# Shaping a minibinder against a Micrococcus DUF1579 protein

The target is a DUF1579 domain-containing protein from Micrococcus, and the binder is a helical miniprotein of 69 residues. Every structure and binding effect described here comes from computation, not measurement.

Target sequence: MDENASTAWTGTCGFRMLPTDDFAQGPSTARLTEVAGGAALALDYTWVHPEQGEQAGHLVLGRPDDGGRVTVAFTDSFHQSPEVRVLEGTAARTEGGGDAGRDRGAGAAPHPIDGDGVAVTMEYSGWGWTVAVRRQGGRLAMMMQNVVPAGVEGAEPGPYDVMRAAWTPAGA

Starting binder: SMFSVLSEEERKDYEKEIDALNRHPQFMFEYYQLRKEYADKGPEPFVEELKKLREKYPDVYEEYLRKYG

The predicted pose of the binder on its target:
């Protein structure tokens, strides 16, 4: 079965508010579809907040422009709710991710989540929020981070993971 | 629950603050640090510190009221 052809995904999503917290793990699903005639991918996902219960989010993952810039629309029932945010960034590169030369791999989807991944960011109230998505080897992963500015008591500046989702194809 | 001693009006206020917290990372960060510090100390000391936190970030609550009021 072609694992990268799957639309429906299942797995877990870890969540924490503070960099010093343990992650709360919960069941999670995702649905990855082509939208707008293939102009973008949509990623619908679910997760469980340990106190507030079932949550859902949605990403529209744009394709890179000529300079390799990617735009992502993001909305989530908990994170910055009820706003829709626009994040920007580039296709991520992996140091151990396959041959970068002529070997583009049979069966790989052309969207940058297949291989290099997508990593995008925005600013909110002087902090950063990042979203990264990657599909590789029959796995789909999503991570979100807060980026702490300098001068926050009790925290080191820089990114810390808030969400860690890991999915495999649904079914069987 | 630390919120079990709250009136219905106080619970609705905290729900608004929690919603505002999701967009205001500094308030979010301090709120959850406070919850962690007071987890074993009963609800009354936590509620008193939460009132002080609300006073520290009055713009978060006012912004929420403009959006949802």
């Amino acid at each position: 079965m072609d694992e990268n052809a799957s639309t429906a995904w299942t797995g877990t999503c870890g969540f924490r508010m503070l960099p010093t917290d343990d992650f709360a793990q919960g069941p999670s699903t995702a649905r990855l579809t082509e939208v707008a005639g293939g102009a973008a991918l949509a990623l619908d996902y679910t997760w469980v907040h340990p106190e507030q219960g079932e949550q859902a989010g949605h990403l529209v993952l744009g394709r890179p422009d000529d300079g390799g810039r990617v735009t992502v629309a993001f909305t989530d029932s908990f994170h910055q709710s009820p706003e829709v945010r626009v994040l920007e960034g580039t296709a991520a590169r992996t140091e151990g991710g396959g041959d970068a030369g002529r070997d583009r791999g049979a069966g790989a989807a052309p969207h940058p989540i297949d291989g290099d991944g997508v990593a995008v960011t925005m600013e909110y109230s002087g902090w950063g929020w990042t979203v990264a998505v990657r599909r590789q080897g029959g796995r789909l992963a999503m991570m979100m981070q807060n980026v702490v500015p300098a001068g926050v008591e009790g925290a080191e500046p820089g990114p810390y993971d808030v969400m860690r989702a890991a999915w495999t194809p649904a079914g069987a | 629950s630390m919120f079990s001693v709250l009136s219905e009006e106080e619970r609705k206020d905290y729900e608004k603050e929690i919603d505002a917290l999701n967009r205001h990372p500094q308030f979010m960060f301090e709120y959850y640090q406070l919850r962690k510090e007071y987890a074993d100390k009963g609800p009354e000391p936590f509620v008193e510190e939460l009132k002080k936190l609300r006073e520290k970030y009055p713009d978060v609550y006012e912004e929420y009221l403009r959006k949802y009021g």

The starting design rests mainly on its second helix. Along it, Pro25, Met28, Phe29, Tyr32 and Gln33 cover target loop residues Met17 to Pro19 and a neighboring surface that includes Tyr124, Trp127 and Tyr160. Farther on, binder Arg35 and Lys36 form salt bridges with target Glu51 and Asp21, respectively. Just before this helix, binder Asn22 and Arg23 meet the target loop running from Phe78 to Glu83.

## Trial 1: Position 33

The first trial puts lysine in place of binder Gln33, which lies against target Leu18. Our calculations indicate that this is roughly neutral toward complex formation.

Lysine keeps the Leu18 contact and hydrogen-bonds to the backbone of target Glu153. Such a bond may gain little, since it competes with water. The starting design stays.

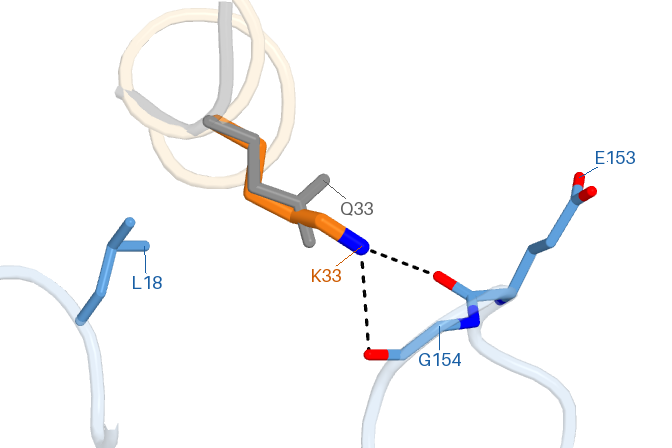
Lysine in place of Gln33 near target Leu18, Glu153 and Gly154, with the old side chain gray, the new one orange and target residues blue. The close-ups each come from a single predicted structure, whose polar contacts are dashed; the text counts only contacts that most of the models share.

## Trial 2: Positions 22 and 29

The binder receives arginine in place of Asn22 and tyrosine in place of Phe29. Asn22 touches target Phe78 and hydrogen-bonds to the backbone there and at Gln80. Phe29 nestles among target Leu18, Pro19, Trp127, Val152, Ala155 and Tyr160. This form is predicted to grip the target about as tightly.

Arg22 bonds to target Gln52 and the backbone of Ser77 and Phe78, but the Gln80 bond disappears. Tyr29 keeps the old neighbors except Val152. Gains and losses may cancel, and neither replacement is kept.

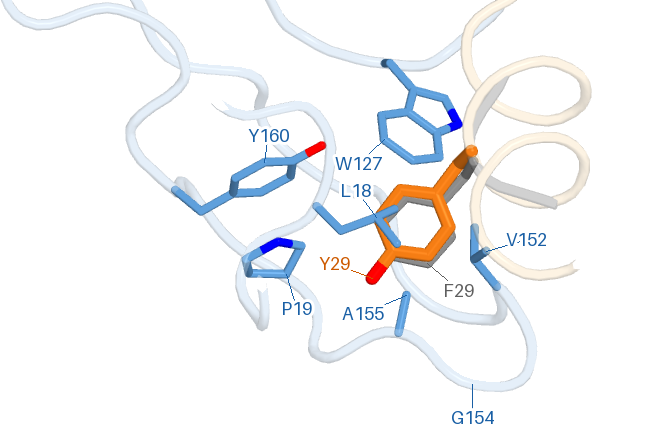
Tyrosine in place of Phe29, with target Leu18, Pro19, Trp127, Val152 and Tyr160.

## Trial 3: Position 25

Methionine goes in place of Pro25, which sits at the start of the binder's second helix against target Tyr124, Ser125 and Trp127. According to the prediction, this makes the binder far worse at holding the target.

No reliable bound arrangement emerges. Proline's compact ring suits aromatic surfaces and fixes the backbone at a helix start, and flexible methionine probably cannot do both jobs. Proline stays.

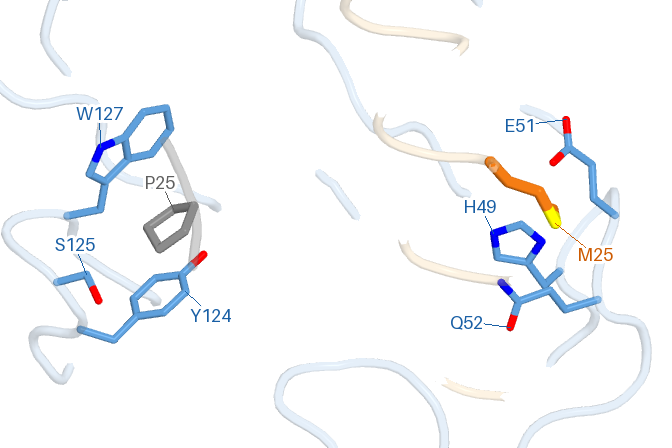
Methionine in place of Pro25, laid onto the earlier pose near target Tyr124, Ser125 and Trp127.

## Trial 4: Positions 25 and 26

Threonine in place of Pro25 is paired with alanine in place of Gln26, a binder residue that only grazes target Trp127 and Val152. Applied to this binder, the pair is predicted to be highly detrimental to binding.

The model cannot place the binder with confidence, and both replacements are dropped. Loss of the proline is a plausible cause, although alanine's share cannot be separated.

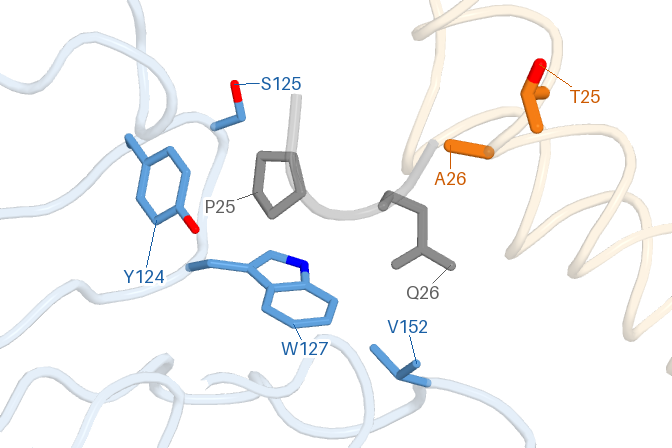
Threonine and alanine in place of Pro25 and Gln26, laid onto the earlier pose near target Tyr124, Trp127 and Val152.

## Trial 5: Position 29

Tyrosine in place of Phe29 now appears alone, adding a hydroxyl to the binder ring that lies between target Leu18 and Trp127. Our calculations indicate little effect on complex formation.

The ring again loses Val152, while binder Gln26 settles against target Trp127. The site seems to accept either aromatic ring, with no hydrogen bond seen for the hydroxyl. Phenylalanine remains.

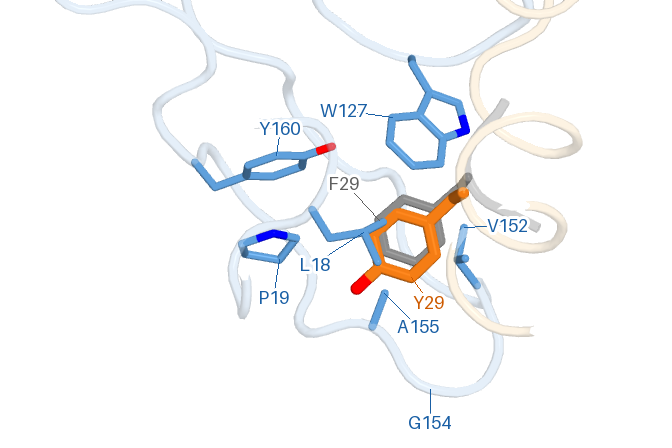
Tyrosine in place of Phe29, among target Leu18, Trp127, Val152, Ala155 and Tyr160.

## Trial 6: Positions 23 and 29

Proline in place of Arg23 accompanies tyrosine in place of Phe29. From its binder loop, Arg23 touches target Gln80, bonds to the Ser81 backbone and forms a salt bridge with Glu83. This form is expected to grip the target about as tightly as the best design so far.

Pro23 touches only Glu83, and Tyr29 sits as before. Binder Asn22 stops packing on target Phe78, while binder Tyr32 gains a hydrogen bond to target His49. The salt bridge appears dispensable here, but the pair is not adopted.

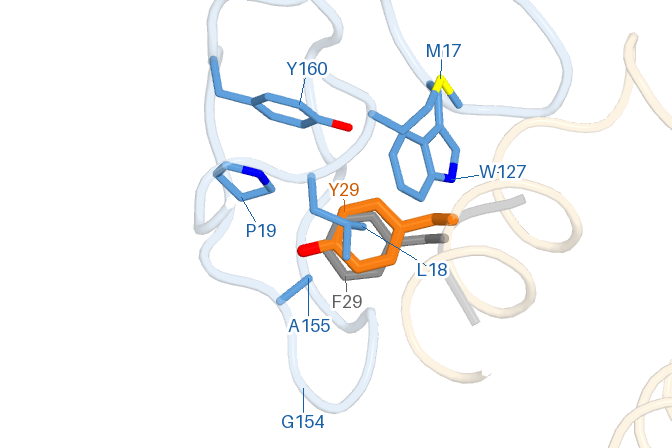
Tyrosine in place of Phe29, beside target Met17, Leu18, Pro19, Trp127 and Tyr160.

## Trial 7: Positions 19 and 25

Lysine goes in place of Asp19, which brushes target Ser81 from the binder's first helix, and phenylalanine in place of Pro25, beside target Tyr124 and Trp127. According to the prediction, the binder becomes far worse at holding the target.

No dependable complex is found, and the pair is discarded. The charge reversal may contribute, but the result fits the idea that hydrophobic bulk cannot substitute for proline's shape.

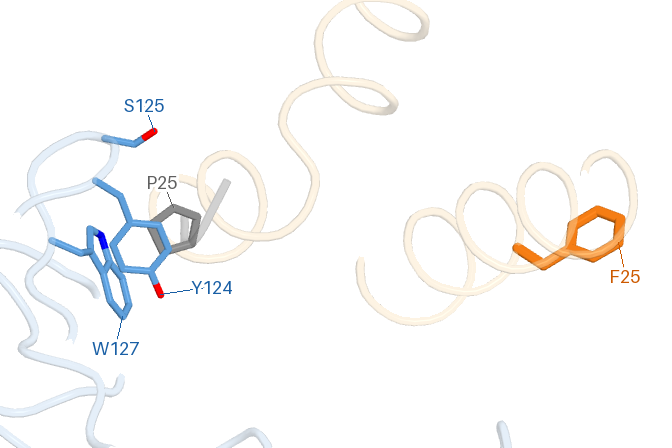
Phenylalanine in place of Pro25, laid onto the earlier pose beside target Tyr124, Ser125 and Trp127.

## Trial 8: Positions 22 and 23

This trial combines arginine in place of Asn22 with proline in place of Arg23. Both original binder residues engage the target loop from Phe78 to Glu83. The combination is predicted to be highly beneficial for binding, and it becomes the best design so far.

Arg22 hydrogen-bonds to target Gln52 and the Ser77 backbone while lying along Phe78 and Gln80. Pro23 fits against Gln80, Ser81 and Glu83, and its backbone bonds to target Arg85. Binder Tyr32 also bonds to target His49, and binder Lys36 reaches target Leu18.

Neither replacement helped when paired with Tyr29, so they probably cooperate. Proline may stiffen the turn in a shape that lets the long arginine settle against the target.

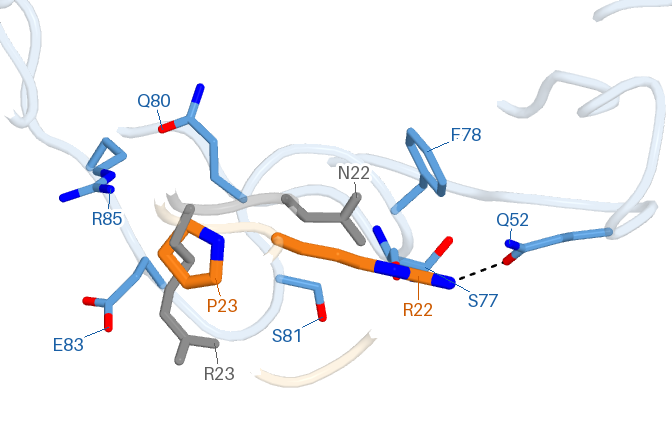
Arginine and proline in place of Asn22 and Arg23, with target Gln52, Ser77, Phe78, Gln80, Glu83 and Arg85.

## Trial 9: Positions 29 and 32

With Arg22 and Pro23 carried forward, the binder takes valine in place of Phe29 and phenylalanine in place of Tyr32. Phe29 occupies the site by target Trp127, while Tyr32 covers target Met17 and Leu18 and bonds to His49. Our calculations indicate that the pair strongly disfavors complex formation.

The binder's placement becomes uncertain. Valine is probably too short to span the ring's site, and phenylalanine lacks the hydroxyl for His49. Either could matter, and neither is kept.

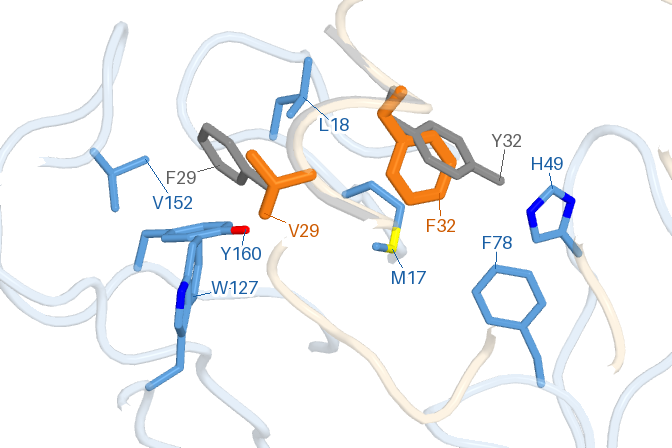
Valine and phenylalanine in place of Phe29 and Tyr32, laid onto the earlier pose near target Leu18, His49, Trp127 and Tyr160.

## Trial 10: Positions 23 and 25

Tyrosine goes in place of Pro23, which meets target Gln80, Ser81, Glu83 and Arg85, and isoleucine in place of Pro25, against target Tyr124 to Trp127. This form is predicted to grip the target far less tightly.

It yields no convincing complex and is set aside. Removing both prolines may loosen the turn, though losing Pro25 could be enough.

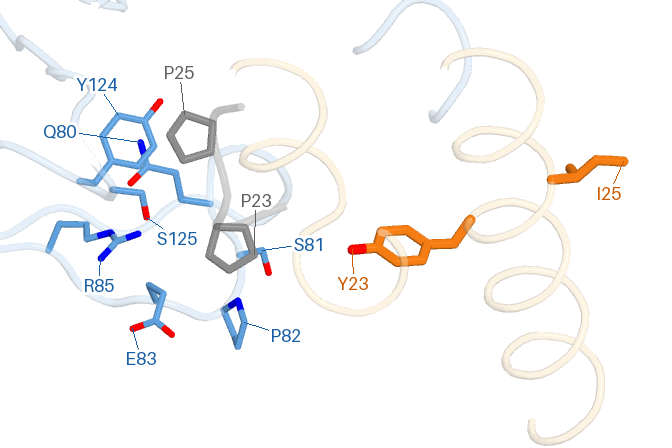
Tyrosine and isoleucine in place of Pro23 and Pro25, laid onto the earlier pose near target Gln80, Glu83, Arg85 and Tyr124.

## Trial 11: Position 25

Valine, similar to proline in size, goes in place of binder Pro25 against target Tyr124, Ser125 and Trp127. According to the prediction, it makes the binder far worse at holding the target.

Again no trustworthy arrangement appears, so proline stays. Small, large, polar and nonpolar substitutes have all fared poorly, which suggests that the ring and its backbone restraint are what matter.

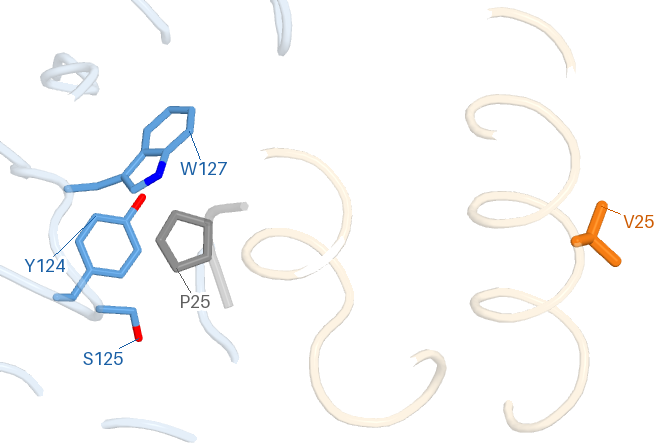
Valine in place of Pro25, laid onto the earlier pose by target Tyr124, Ser125 and Trp127.

## Trial 12: Positions 22 and 29

Asparagine returns in place of Arg22, which bonds to target Gln52 and Ser77, and valine goes in place of Phe29, beside target Trp127 and Tyr160. Applied to this binder, the pair is predicted to be highly detrimental to binding.

The model finds no clear way to seat this variant, and it is dropped. Asparagine supported a complex in earlier designs, so suspicion falls on valine, although it is never tested alone.

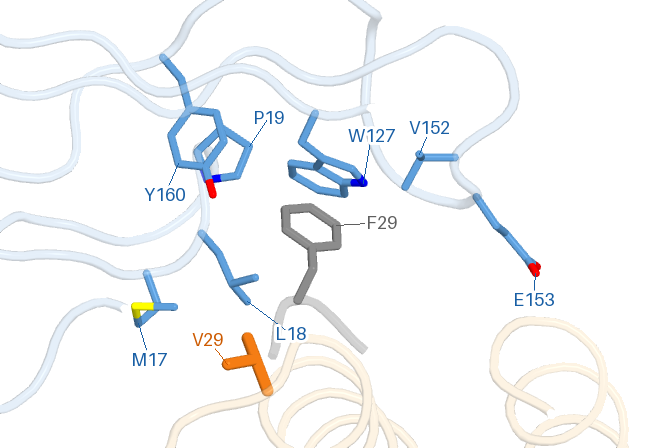
Valine in place of Phe29, laid onto the earlier pose among target Leu18, Pro19, Trp127, Val152 and Tyr160.

## Trial 13: Positions 22 and 32

The binder takes glutamate in place of Arg22, which lies along target Phe78 and Gln80, and phenylalanine in place of Tyr32, the partner of target His49. Our calculations indicate that this strongly disfavors complex formation.

No well-defined complex results, and the pair is rejected. Glutamate cannot donate a hydrogen bond to the Ser77 backbone and may be repelled by the target's acidic residues. The missing tyrosine hydroxyl could also contribute.

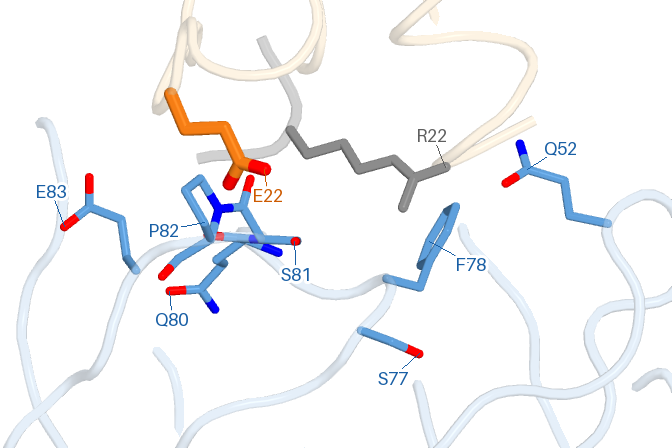
Glutamate in place of Arg22, laid onto the earlier pose near target Gln52, Ser77, Phe78 and Glu83.

## Trial 14: Position 58

Arginine goes in place of Pro58, which lies in the binder's third helix and makes no steady contact with the target. The Arg58 form is predicted to grip the target more tightly, and it becomes the best design so far.

Arg58 makes no lasting contact either, but binder Met28 now touches target Phe78, and binder Tyr68 hydrogen-bonds to target Glu83. Removing proline may let the helix settle differently, or the added charge may suit an acidic target. The contacts do not establish the cause.

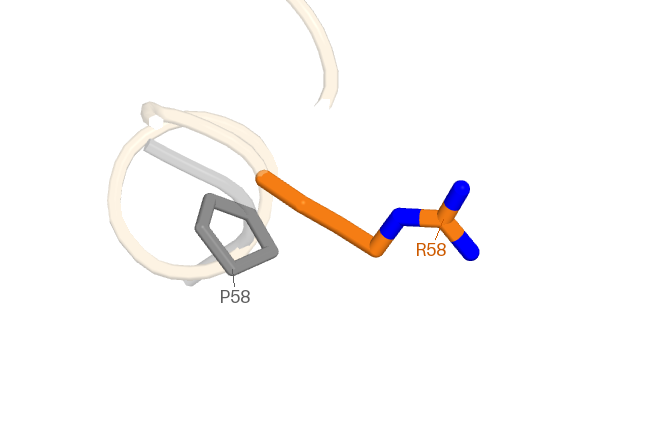
Arginine in place of Pro58, with no target residue close enough to be drawn.

## Trial 15: Position 29

In the design carrying Arg22, Pro23 and Arg58, tyrosine goes in place of Phe29, which still contacts target Leu18, Trp127, Val152 and their neighbors. According to the prediction, the binder is essentially no better or worse at holding the target.

The Val152 contact again disappears. Binder Gln26 trades a hydrogen bond with target Trp127 for packing, and binder Gln33 loses a bond to the target's Glu153 backbone. Preserved aromatic packing probably matters more than these shifts, and phenylalanine stays.

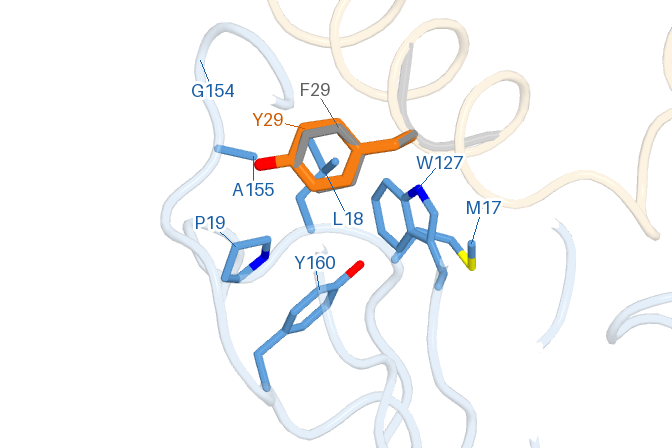
Tyrosine in place of Phe29, with target Leu18, Pro19, Trp127, Ala155 and Tyr160.

## What the target wants from a binder

The best design overall comes from trial 14 and carries Arg22, Pro23 and Arg58. It is predicted to bind far better than the starting design, with a confidently modelled interface.

Final binder: SMFSVLSEEERKDYEKEIDALRPHPQFMFEYYQLRKEYADKGPEPFVEELKKLREKYRDVYEEYLRKYG

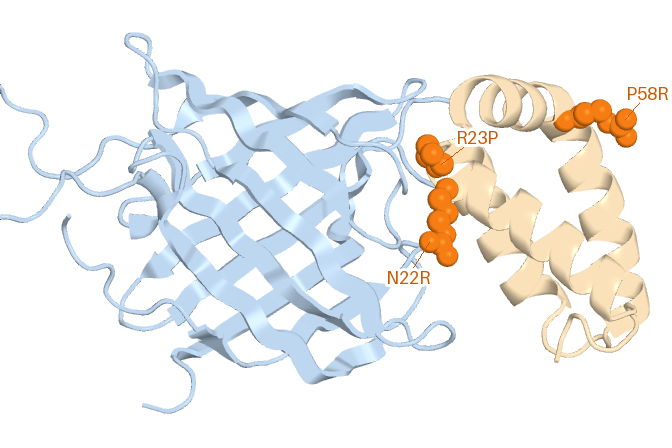
The whole final complex, with the target pale blue, the binder pale orange and side chains that differ from the start as orange spheres.

The predictions favor proline at binder position 25, against target Tyr124 and Trp127, and an aromatic ring at 29, either phenylalanine or tyrosine. They favor Arg22 and Pro23 together against the target loop from Ser77 to Glu83, and arginine over proline at 58, away from the interface.

Binder Met28 and Tyr32 cover target Met17, with the tyrosine also bonding to His49, and position 33 accepts glutamine or lysine. Binder Arg35, Lys36 and Lys67 pair with target Glu51, Asp21 and Glu83, respectively, though no trial tests these salt bridges.

Above all, the predictions argue against replacing Pro25. Valine at 29, phenylalanine at 32 and glutamate at 22 are also best avoided, with the caution that each appears only alongside another replacement.